Mutating a minibinder against a CoA-binding domain protein

The target was a CoA-binding domain-containing protein from Actinomycetota, possibly a single domain of it: MSIFVDADTRVVYQGLTGSQGRYYGLLNRDYGTQVVAGTNPRKAGTDVDGIPVYASVTEAVAETGATASCIFIPAPGVRDAVLEAAEGGVEFIVAITEGVPAHDEAEFYNPL

The starting design was a 64-residue minibinder: QHYYYFEMFEFTFTFDKKSKEWRLGVNAYGGYGADYEEFLARFRRLVNDNMRLLRELNELARRQ

Predicted complex (target, then binder):
Amino acid sequence: MSIFVDADTRVVYQGLTGSQGRYYGLLNRDYGTQVVAGTNPRKAGTDVDGIPVYASVTEAVAETGATASCIFIPAPGVRDAVLEAAEGGVEFIVAITEGVPAHDEAEFYNPL
Amino acid sequence: QHYYYFEMFEFTFTFDKKSKEWRLGVNAYGGYGADYEEFLARFRRLVNDNMRLLRELNELARRQ
């Protein structure tokens, strides 16, 4: 499943440097999404396949004009990531929450 | 064999410039599994958590 935003929307990926953020960030860029920034406080100044990584959403917005954030930070950090995105000035925030990995917890049940 | 699975939940926070308030949307992808009560409990918990976060966002928006 790909995360869909309008092609004109400039998006920052919080957690772009992680495996999930990299996978979906590059996939959506290939679909035509303007993935203009990532954030990681520990990896600011690096890039992911040409996408610059900033320390914070505030900095990413200032440098790129991003108006949306997609969050690929592990669940314990999601609340803080959402608040950071809002304080950074984005107007659209997508947070993905997985329930249970299907292959590890898959059970079939026919409800009556 | 009984199966249950939880798919992906997508929580979307959108700022409405006219009302100056954040709004919450949710999309759930996938199906239900063998333990429907556990699925519902997890879904309700996630919704409640994100409703609390929505209130925090709106408190932040009012301070600005």
């Amino acid at each position: 499943m790909s995360i869909f935003v309008d092609a004109d929307t400039r998006v920052v990926y919080q957690g772009l440097t992680g495996s999930q953020g990299r996978y979906y960030g590059l996939l959506n860029r290939d679909y035509g999404t303007q993935v203009v920034a990532g954030t990681n406080p520990r990896k600011a100044g690096t890039d992911v396949d040409g996408i610059p990584v900033y320390a914070s959403v505030t900095e990413a917005v200032a440098e790129t004009g991003a108006t949306a954030s997609c969050i690929f930070i592990p669940a314990p950090g999601v609340r803080d990531a959402v608040l950071e995105a809002a304080e950074g000035g984005v107007e659209f925030i997508v947070a993905i929450t997985e329930g249970v990995p299907a292959h590890d917890e898959a059970e079939f049940y026919n409800p009556l | 064999q009984h199966y249950y699975y939880f798919e992906m939940f997508e929580f979307t926070f959108t700022f409405d410039k006219k009302s100056k308030e954040w709004r919450l949307g949710v999309n759930a992808y996938g199906g239900y599994g063998a333990d429907y009560e556990e699925f519902l409990a997890r879904f309700r918990r996630l919704v409640n958590d994100n409703m609390r976060l929505l209130r925090e966002l709106n408190e932040l928006a009012r301070r600005q």

The site centered on a target beta strand running from Phe92 to Gly99, with a helix bearing Arg79, Val82, Leu83 and Ala86 beside it. The binder laid its first strand along the target's, making backbone hydrogen bonds through Glu7, Phe9, Phe11, Phe13 and Phe15. The binder's Phe13, Trp22, Leu53 and Leu57 rested against the target helix, while its Lys17 and Glu56 formed salt bridges with target Glu91 and Arg79, respectively. All structures and effects described here were predicted by a model, and none was tested in an experiment.

The first mutant changed binder tyrosine 3 to valine and alanine 34 to phenylalanine, and predicted affinity decreased. Neither loop position had been in steady contact with the target. Afterward, Val3 only grazed target Ala102, and Phe34 still had no partner. Target Val100 traded binder Phe6 for Arg42, and binder Leu60 left target Glu87, but these indirect changes offered no clear explanation.

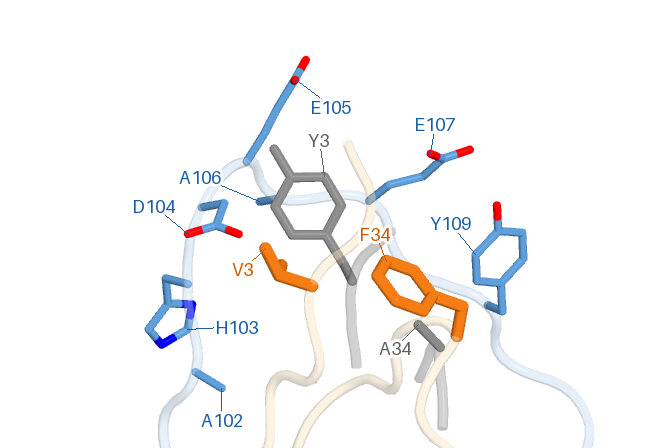
Tyrosine 3 to valine and alanine 34 to phenylalanine, with old side chains in gray, new ones in orange and target residues, including Ala102 and His103, in blue. In every panel, a dashed line is a polar contact in that particular model; the description keeps to bonds found in a majority of the models.

Changing glutamine 1 to methionine, tyrosine 3 to glycine and alanine 34 to glycine was predicted to make little difference. None of these loop residues held onto the target before or after, although the binder shifted and its Phe6 lost target Val100. The starting design remained the current lead.

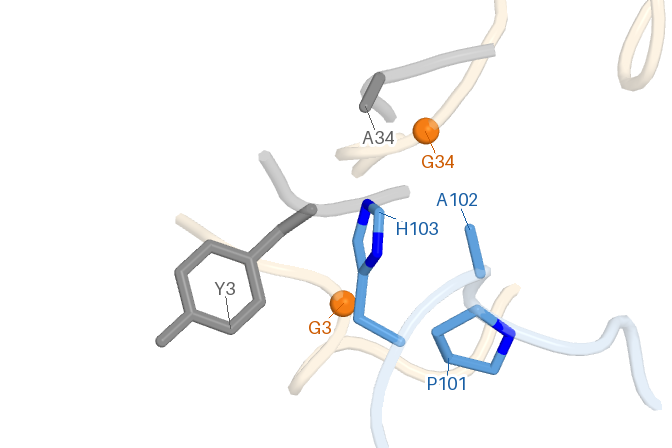
Tyrosine 3 to glycine and alanine 34 to glycine, with the old binder overlaid on the new pose and target Pro101, Ala102 and His103 shown.

The next mutant combined phenylalanine 6 to tyrosine, methionine 8 to arginine and threonine 12 to isoleucine, and it was expected to enhance affinity. In the first strand, Arg8 kept methionine's contacts with target Met1 and Ile96 and added Glu98. Arginine can pack with its long stem while bringing a positive charge near an acidic residue. Ile12 retained target Phe92 and also reached Val94, a hydrophobic pair that plausibly suited it better than polar threonine.

In the loop, residue 6 gave up target Gly99 and Val100 for light contact with Pro101 and His103. The binder shifted, and its Tyr5 also met His103. No single mutation could be credited, and all three were carried forward in the current lead.

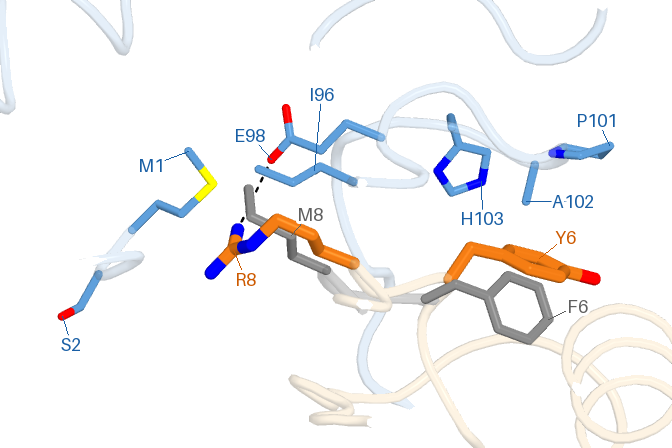
Phenylalanine 6 to tyrosine and methionine 8 to arginine, with target Met1, Ile96, Glu98, Pro101 and His103.

With tyrosine 6 to glutamate and phenylalanine 11 to methionine, predicted affinity stayed about level with the current lead. Residue 6 remained peripheral, now brushing target Ala102. Met11 preserved the backbone bond to target Ala95 and added packing against Ala95 and Thr97. That gain may have been offset as binder Tyr5 and Glu10 lost target His103 and Val94, respectively. Neither mutation was kept.

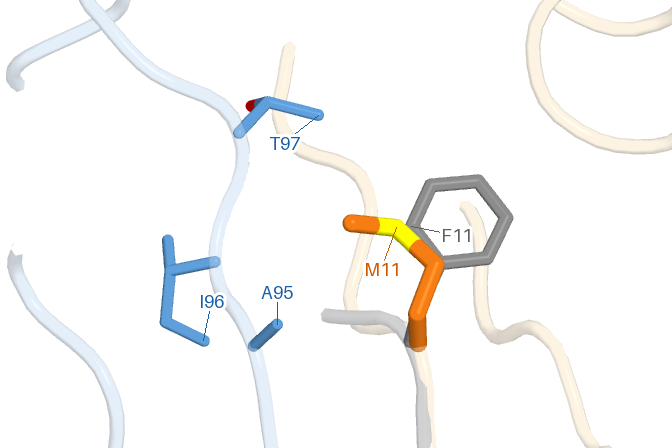
Phenylalanine 11 to methionine beside target Ala95, Ile96 and Thr97.

Tyrosine 3 to phenylalanine, paired with phenylalanine 13 to leucine, gave a far poorer predicted binder. Residue 3 had no lasting target contact in either form. Phe13 had reached from the first strand to both Val82 on the target helix and Ile93 on the target strand. Leucine kept Val82 and the backbone bond to Ile93 but no longer packed against Ile93, suggesting that the larger ring was needed to fill this space.

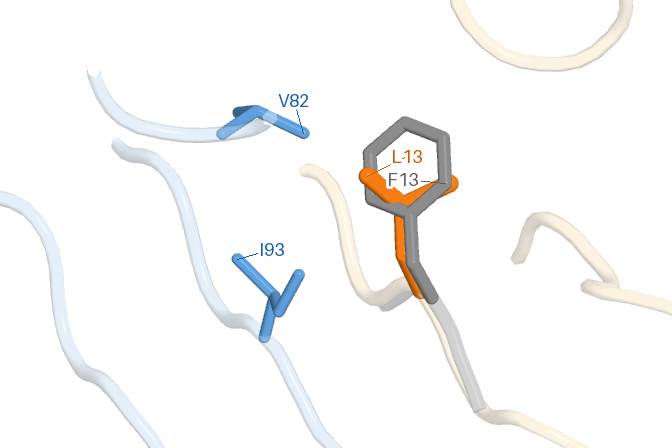
Phenylalanine 13 to leucine with target Val82 and Ile93.

Mutating threonine 14 to asparagine and leucine 57 to phenylalanine was expected to reduce affinity sharply. Thr14 had lain against target Phe92, and Leu57, on the binder helix, against target Val82 and Leu83. The mutant could not be placed reliably, so its contacts were unknown. A rigid ring might have crowded the two helices, and asparagine generally suits a strand less well than threonine.

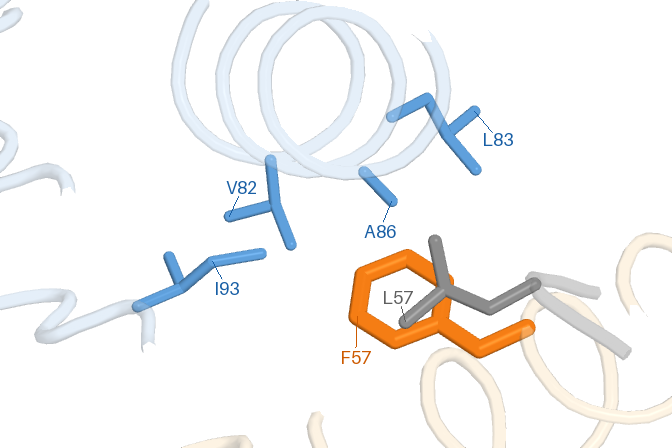
Leucine 57 to phenylalanine with target Val82, Leu83, Ala86 and Ile93.

Tyrosine 3 to methionine and arginine 8 to tyrosine were together predicted to be harmless, though without benefit. Residue 3 again found no steady partner. Tyr8 kept target Met1 but exchanged Ile96 and Glu98 for His103, which binder Tyr5 released as the binder shifted. This end of the interface appeared to allow more than one arrangement, and the current lead stood.

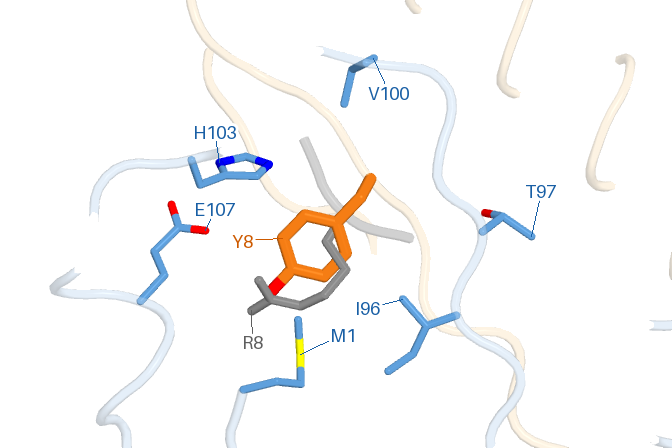
Arginine 8 to tyrosine, with the old binder overlaid on the new pose near target Met1, Ile96 and His103.

A mutant carrying tyrosine 3 to glycine and leucine 53 to isoleucine was a better predicted binder. Gly3, like tyrosine, made no steady contact. On the binder helix, Leu53 had touched target Arg79, Val82 and Leu83, whereas Ile53 touched only Arg79 and Val82. Binder Tyr5 also lost target His103. Isoleucine branches closer to the backbone and may have fitted more neatly, but the contacts did not explain the gain. This mutant became the current lead, with both mutations retained.

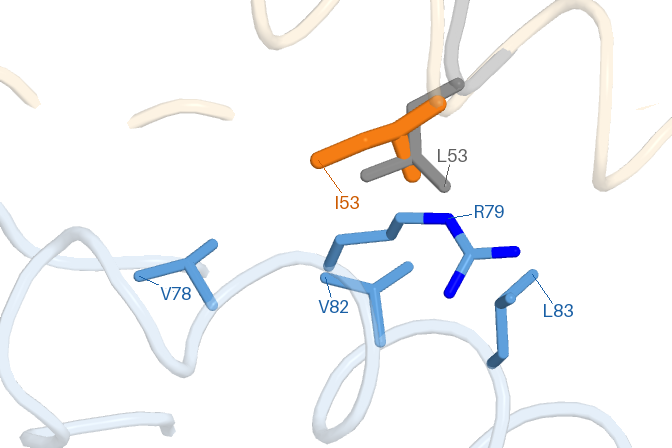
Leucine 53 to isoleucine with target Val78, Arg79, Val82 and Leu83.

Changing glutamate 7 to phenylalanine, glutamate 10 to leucine and glutamate 38 to glutamine was expected to hurt. Phe7 leaned on target Val100 but lacked the backbone bond that Glu7 had made to Gly99, and binder Arg8 lost target Glu98. Leu10 covered target Val94 and Ile96 just as glutamate had, while helix residue 38 stayed out of the interface. Loosening at the end of the paired strands may have outweighed the extra hydrophobic contact.

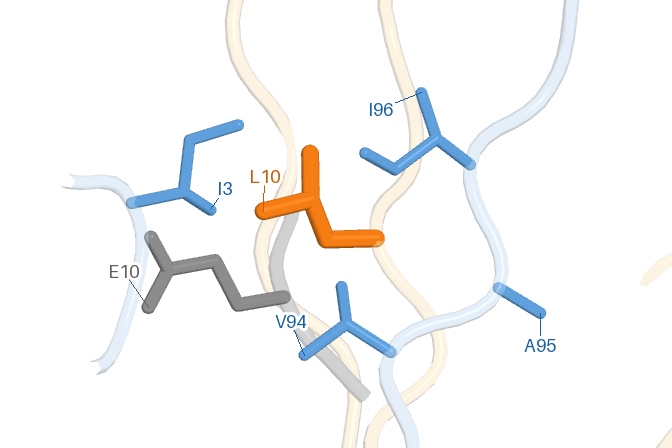
Glutamate 10 to leucine with target Ile3, Val94, Ala95 and Ile96.

After phenylalanine 9 to serine, isoleucine 12 to valine and leucine 60 to methionine, predicted affinity decreased. Ser9 kept the backbone pairing with target Thr97 and gained further hydrogen bonding there, and Val12 still touched target Phe92 and Val94. Met60 reached target Ala86 and Glu87, where leucine had only skimmed Leu83. Binder Arg8, however, lost target Met1. The smaller strand side chains may have buried less surface, but the contacts left the cause uncertain.

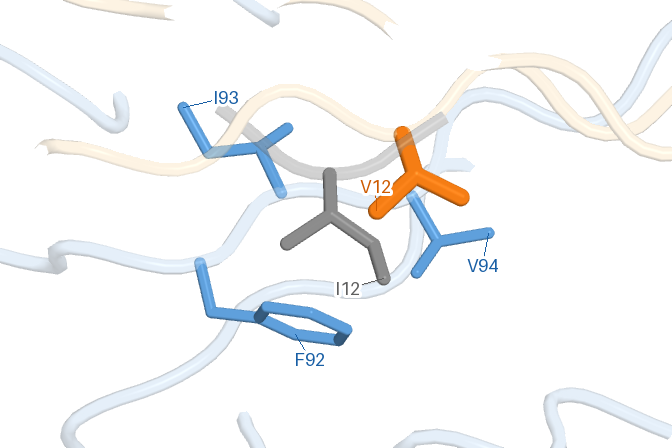
Isoleucine 12 to valine beside target Phe92, Ile93 and Val94.

The combination of phenylalanine 13 to alanine and isoleucine 53 to tyrosine was predicted to be very harmful. In the current lead, both residues converged on target Val82, with Phe13 also covering Ile93 and Ile53 touching Arg79. No dependable bound arrangement emerged for the mutant. Alanine could have left a cavity, while tyrosine could have been too bulky between the helices.

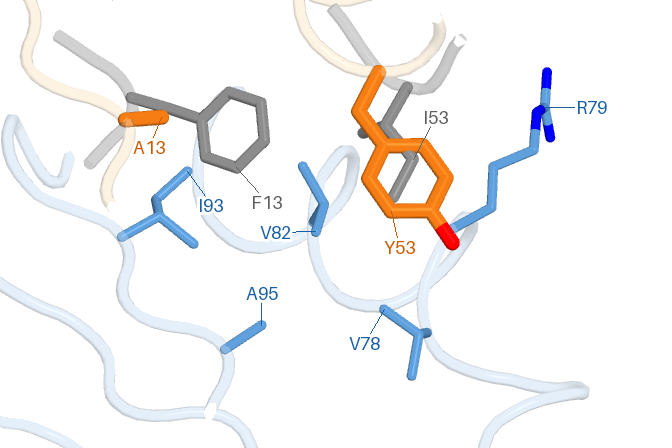
Phenylalanine 13 to alanine and isoleucine 53 to tyrosine, with target Arg79, Val82 and Ile93.

Glutamate 10 to arginine, phenylalanine 11 to tryptophan and tyrosine 29 to phenylalanine produced a poorer predicted binder. Arg10 held target Val94 but lost Ile96. Trp11 kept the backbone bond to target Ala95 and added packing and a hydrogen bond with Thr97. Residue 29, in the second strand and by now without a steady partner, just reached target Glu107. The binder also shifted, separating its Arg8 from target Met1 and its Ile12 from Val94, so local gains seemed to come at the expense of packing along the strand.

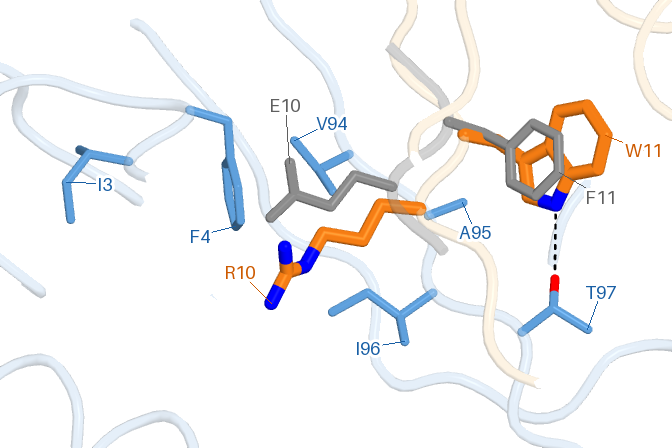
Glutamate 10 to arginine and phenylalanine 11 to tryptophan, with target Val94, Ala95, Ile96 and Thr97.

Another mutant brought together tryptophan 22 to leucine, isoleucine 53 to tyrosine and leucine 60 to isoleucine. Predicted affinity fell steeply. From the second strand, Trp22 had spanned target Ala86, Glu91 and Ile93, a patch probably too broad for leucine. Tyrosine again added bulk where Ile53 had met target Arg79 and Val82, while Leu60 had only slight contact to lose. With no trustworthy placement for the mutant, these explanations remained guesses.

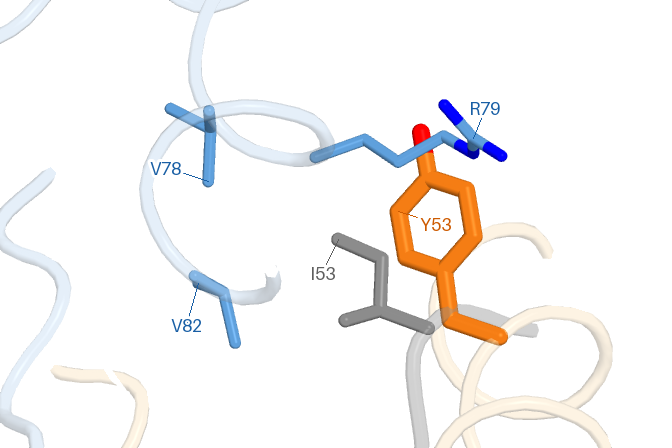
Isoleucine 53 to tyrosine, with the mutant overlaid on the earlier design's pose beside target Val78, Arg79 and Val82.

Arginine 8 to isoleucine with phenylalanine 13 to valine was expected to hurt badly. The binder's position became uncertain, so only the old contacts offered clues. Isoleucine lacked the reach and charge of Arg8 near target Glu98, and valine was probably too short to bridge target Val82 and Ile93. Since position 8 had accommodated other side chains, position 13 was the likelier cause.

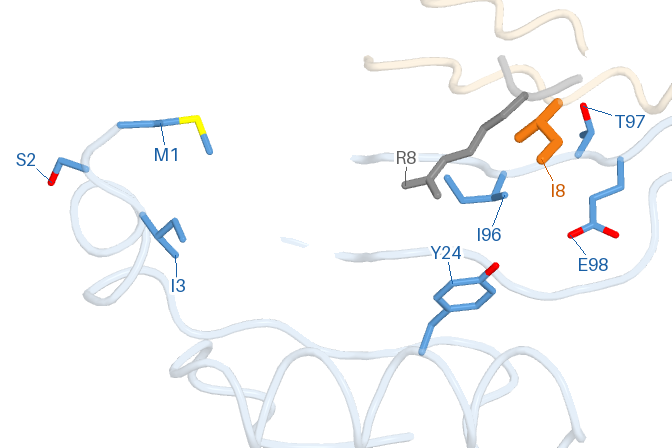
Arginine 8 to isoleucine with target Met1, Ile96 and Glu98.

Changing arginine 8 to methionine and tryptophan 22 to glutamine greatly decreased predicted affinity. This mutant also lacked a reliable bound structure. Methionine had packed against target Met1 and Ile96 in the starting design, so suspicion fell mainly on Gln22, a smaller, polar substitute for the ring that had covered target Ala86, Glu91 and Ile93.

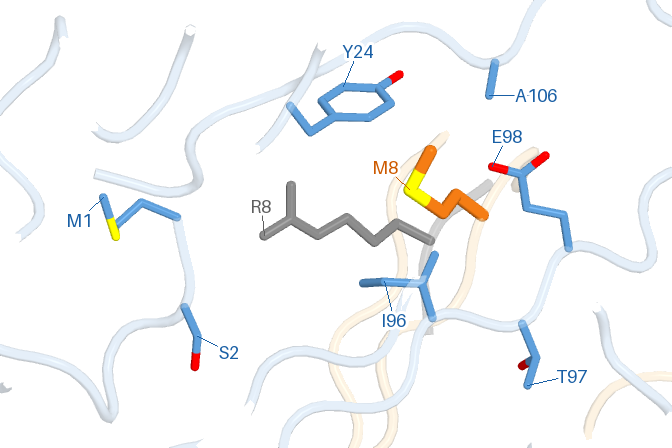
Arginine 8 to methionine with target Met1, Tyr24, Ile96 and Glu98.

Phenylalanine 11 to isoleucine, threonine 14 to leucine and isoleucine 53 to tryptophan were jointly predicted to be strongly harmful. In the current lead, Phe11 made a backbone bond to target Ala95, Thr14 lightly touched Glu91 and Phe92, and Ile53 sat against Arg79 and Val82. The new contacts could not be established. Crowding by tryptophan would fit the results for both Tyr53 mutants, although the strand mutations might also have contributed.

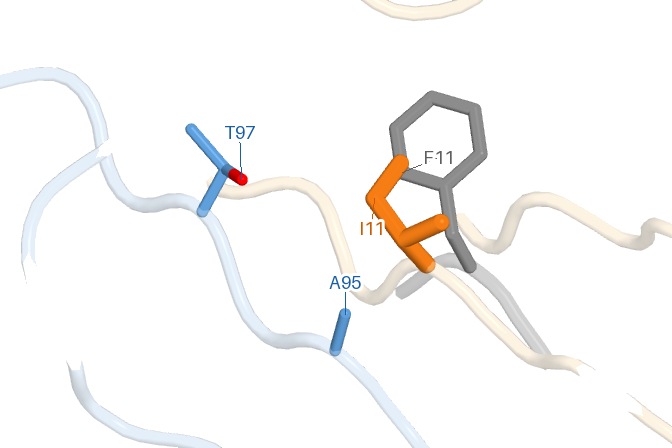
Phenylalanine 11 to isoleucine, with the mutant overlaid on the earlier design's pose beside target Ala95 and Thr97.

Phenylalanine 11 to tyrosine together with phenylalanine 15 to lysine was expected to reduce affinity. Tyr11 kept the backbone bond to target Ala95 and added contact with Thr97. Lys15 preserved phenylalanine's backbone bond and packing with target Glu91 but formed no salt bridge, despite the opposite charges. The binder shifted and its Arg8 lost target Glu98, which may have mattered, since the contacts at the mutated positions did not explain the decline.

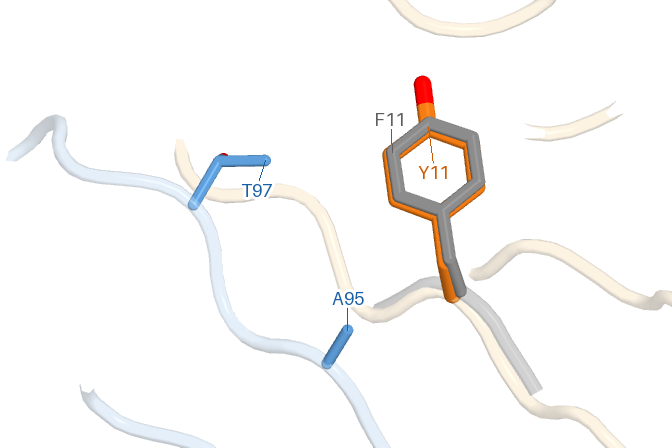
Phenylalanine 11 to tyrosine with target Ala95 and Thr97.

The best design overall carried phenylalanine 6 to tyrosine, methionine 8 to arginine and threonine 12 to isoleucine, followed by tyrosine 3 to glycine and leucine 53 to isoleucine. It was a far better predicted binder than the start, with a confidently modelled interface.

Its sequence was: QHGYYYERFEFIFTFDKKSKEWRLGVNAYGGYGADYEEFLARFRRLVNDNMRILRELNELARRQ

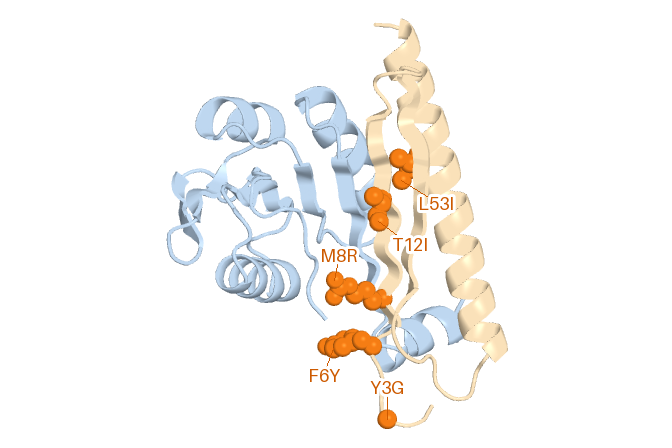
The final complex, with the target in pale blue, the binder in pale orange and side chains that differ from the start as orange spheres.

The predictions favored a binder strand paired with the target from Glu91 to Gly99 through the backbones of binder residues 7, 9, 11, 13 and 15. Along it, the best design placed a long side chain, Arg8, over target Met1, Ile96 and Glu98, and a branched hydrophobic one, Ile12, over Phe92 and Val94. Between the target's strand and helix, the predictions favored large aromatic residues, Phe13 and Trp22. Against the helix they favored medium aliphatic ones, Ile53 and Leu57. Binder Lys17 and Glu56 kept their salt bridges to target Glu91 and Arg79, though neither was ever varied.

Every mutant that shrank binder residue 13 or 22, or put an aromatic ring at 53 or 57, was a far poorer predicted binder. Those mutations always came with others, but they were the clearest ones to avoid. Extra contacts at position 11 brought no predicted gain in the combinations tried, so the predictions favored preserving the strand pairing and the close hydrophobic fit around target Val82 and Ile93 over simply adding contacts.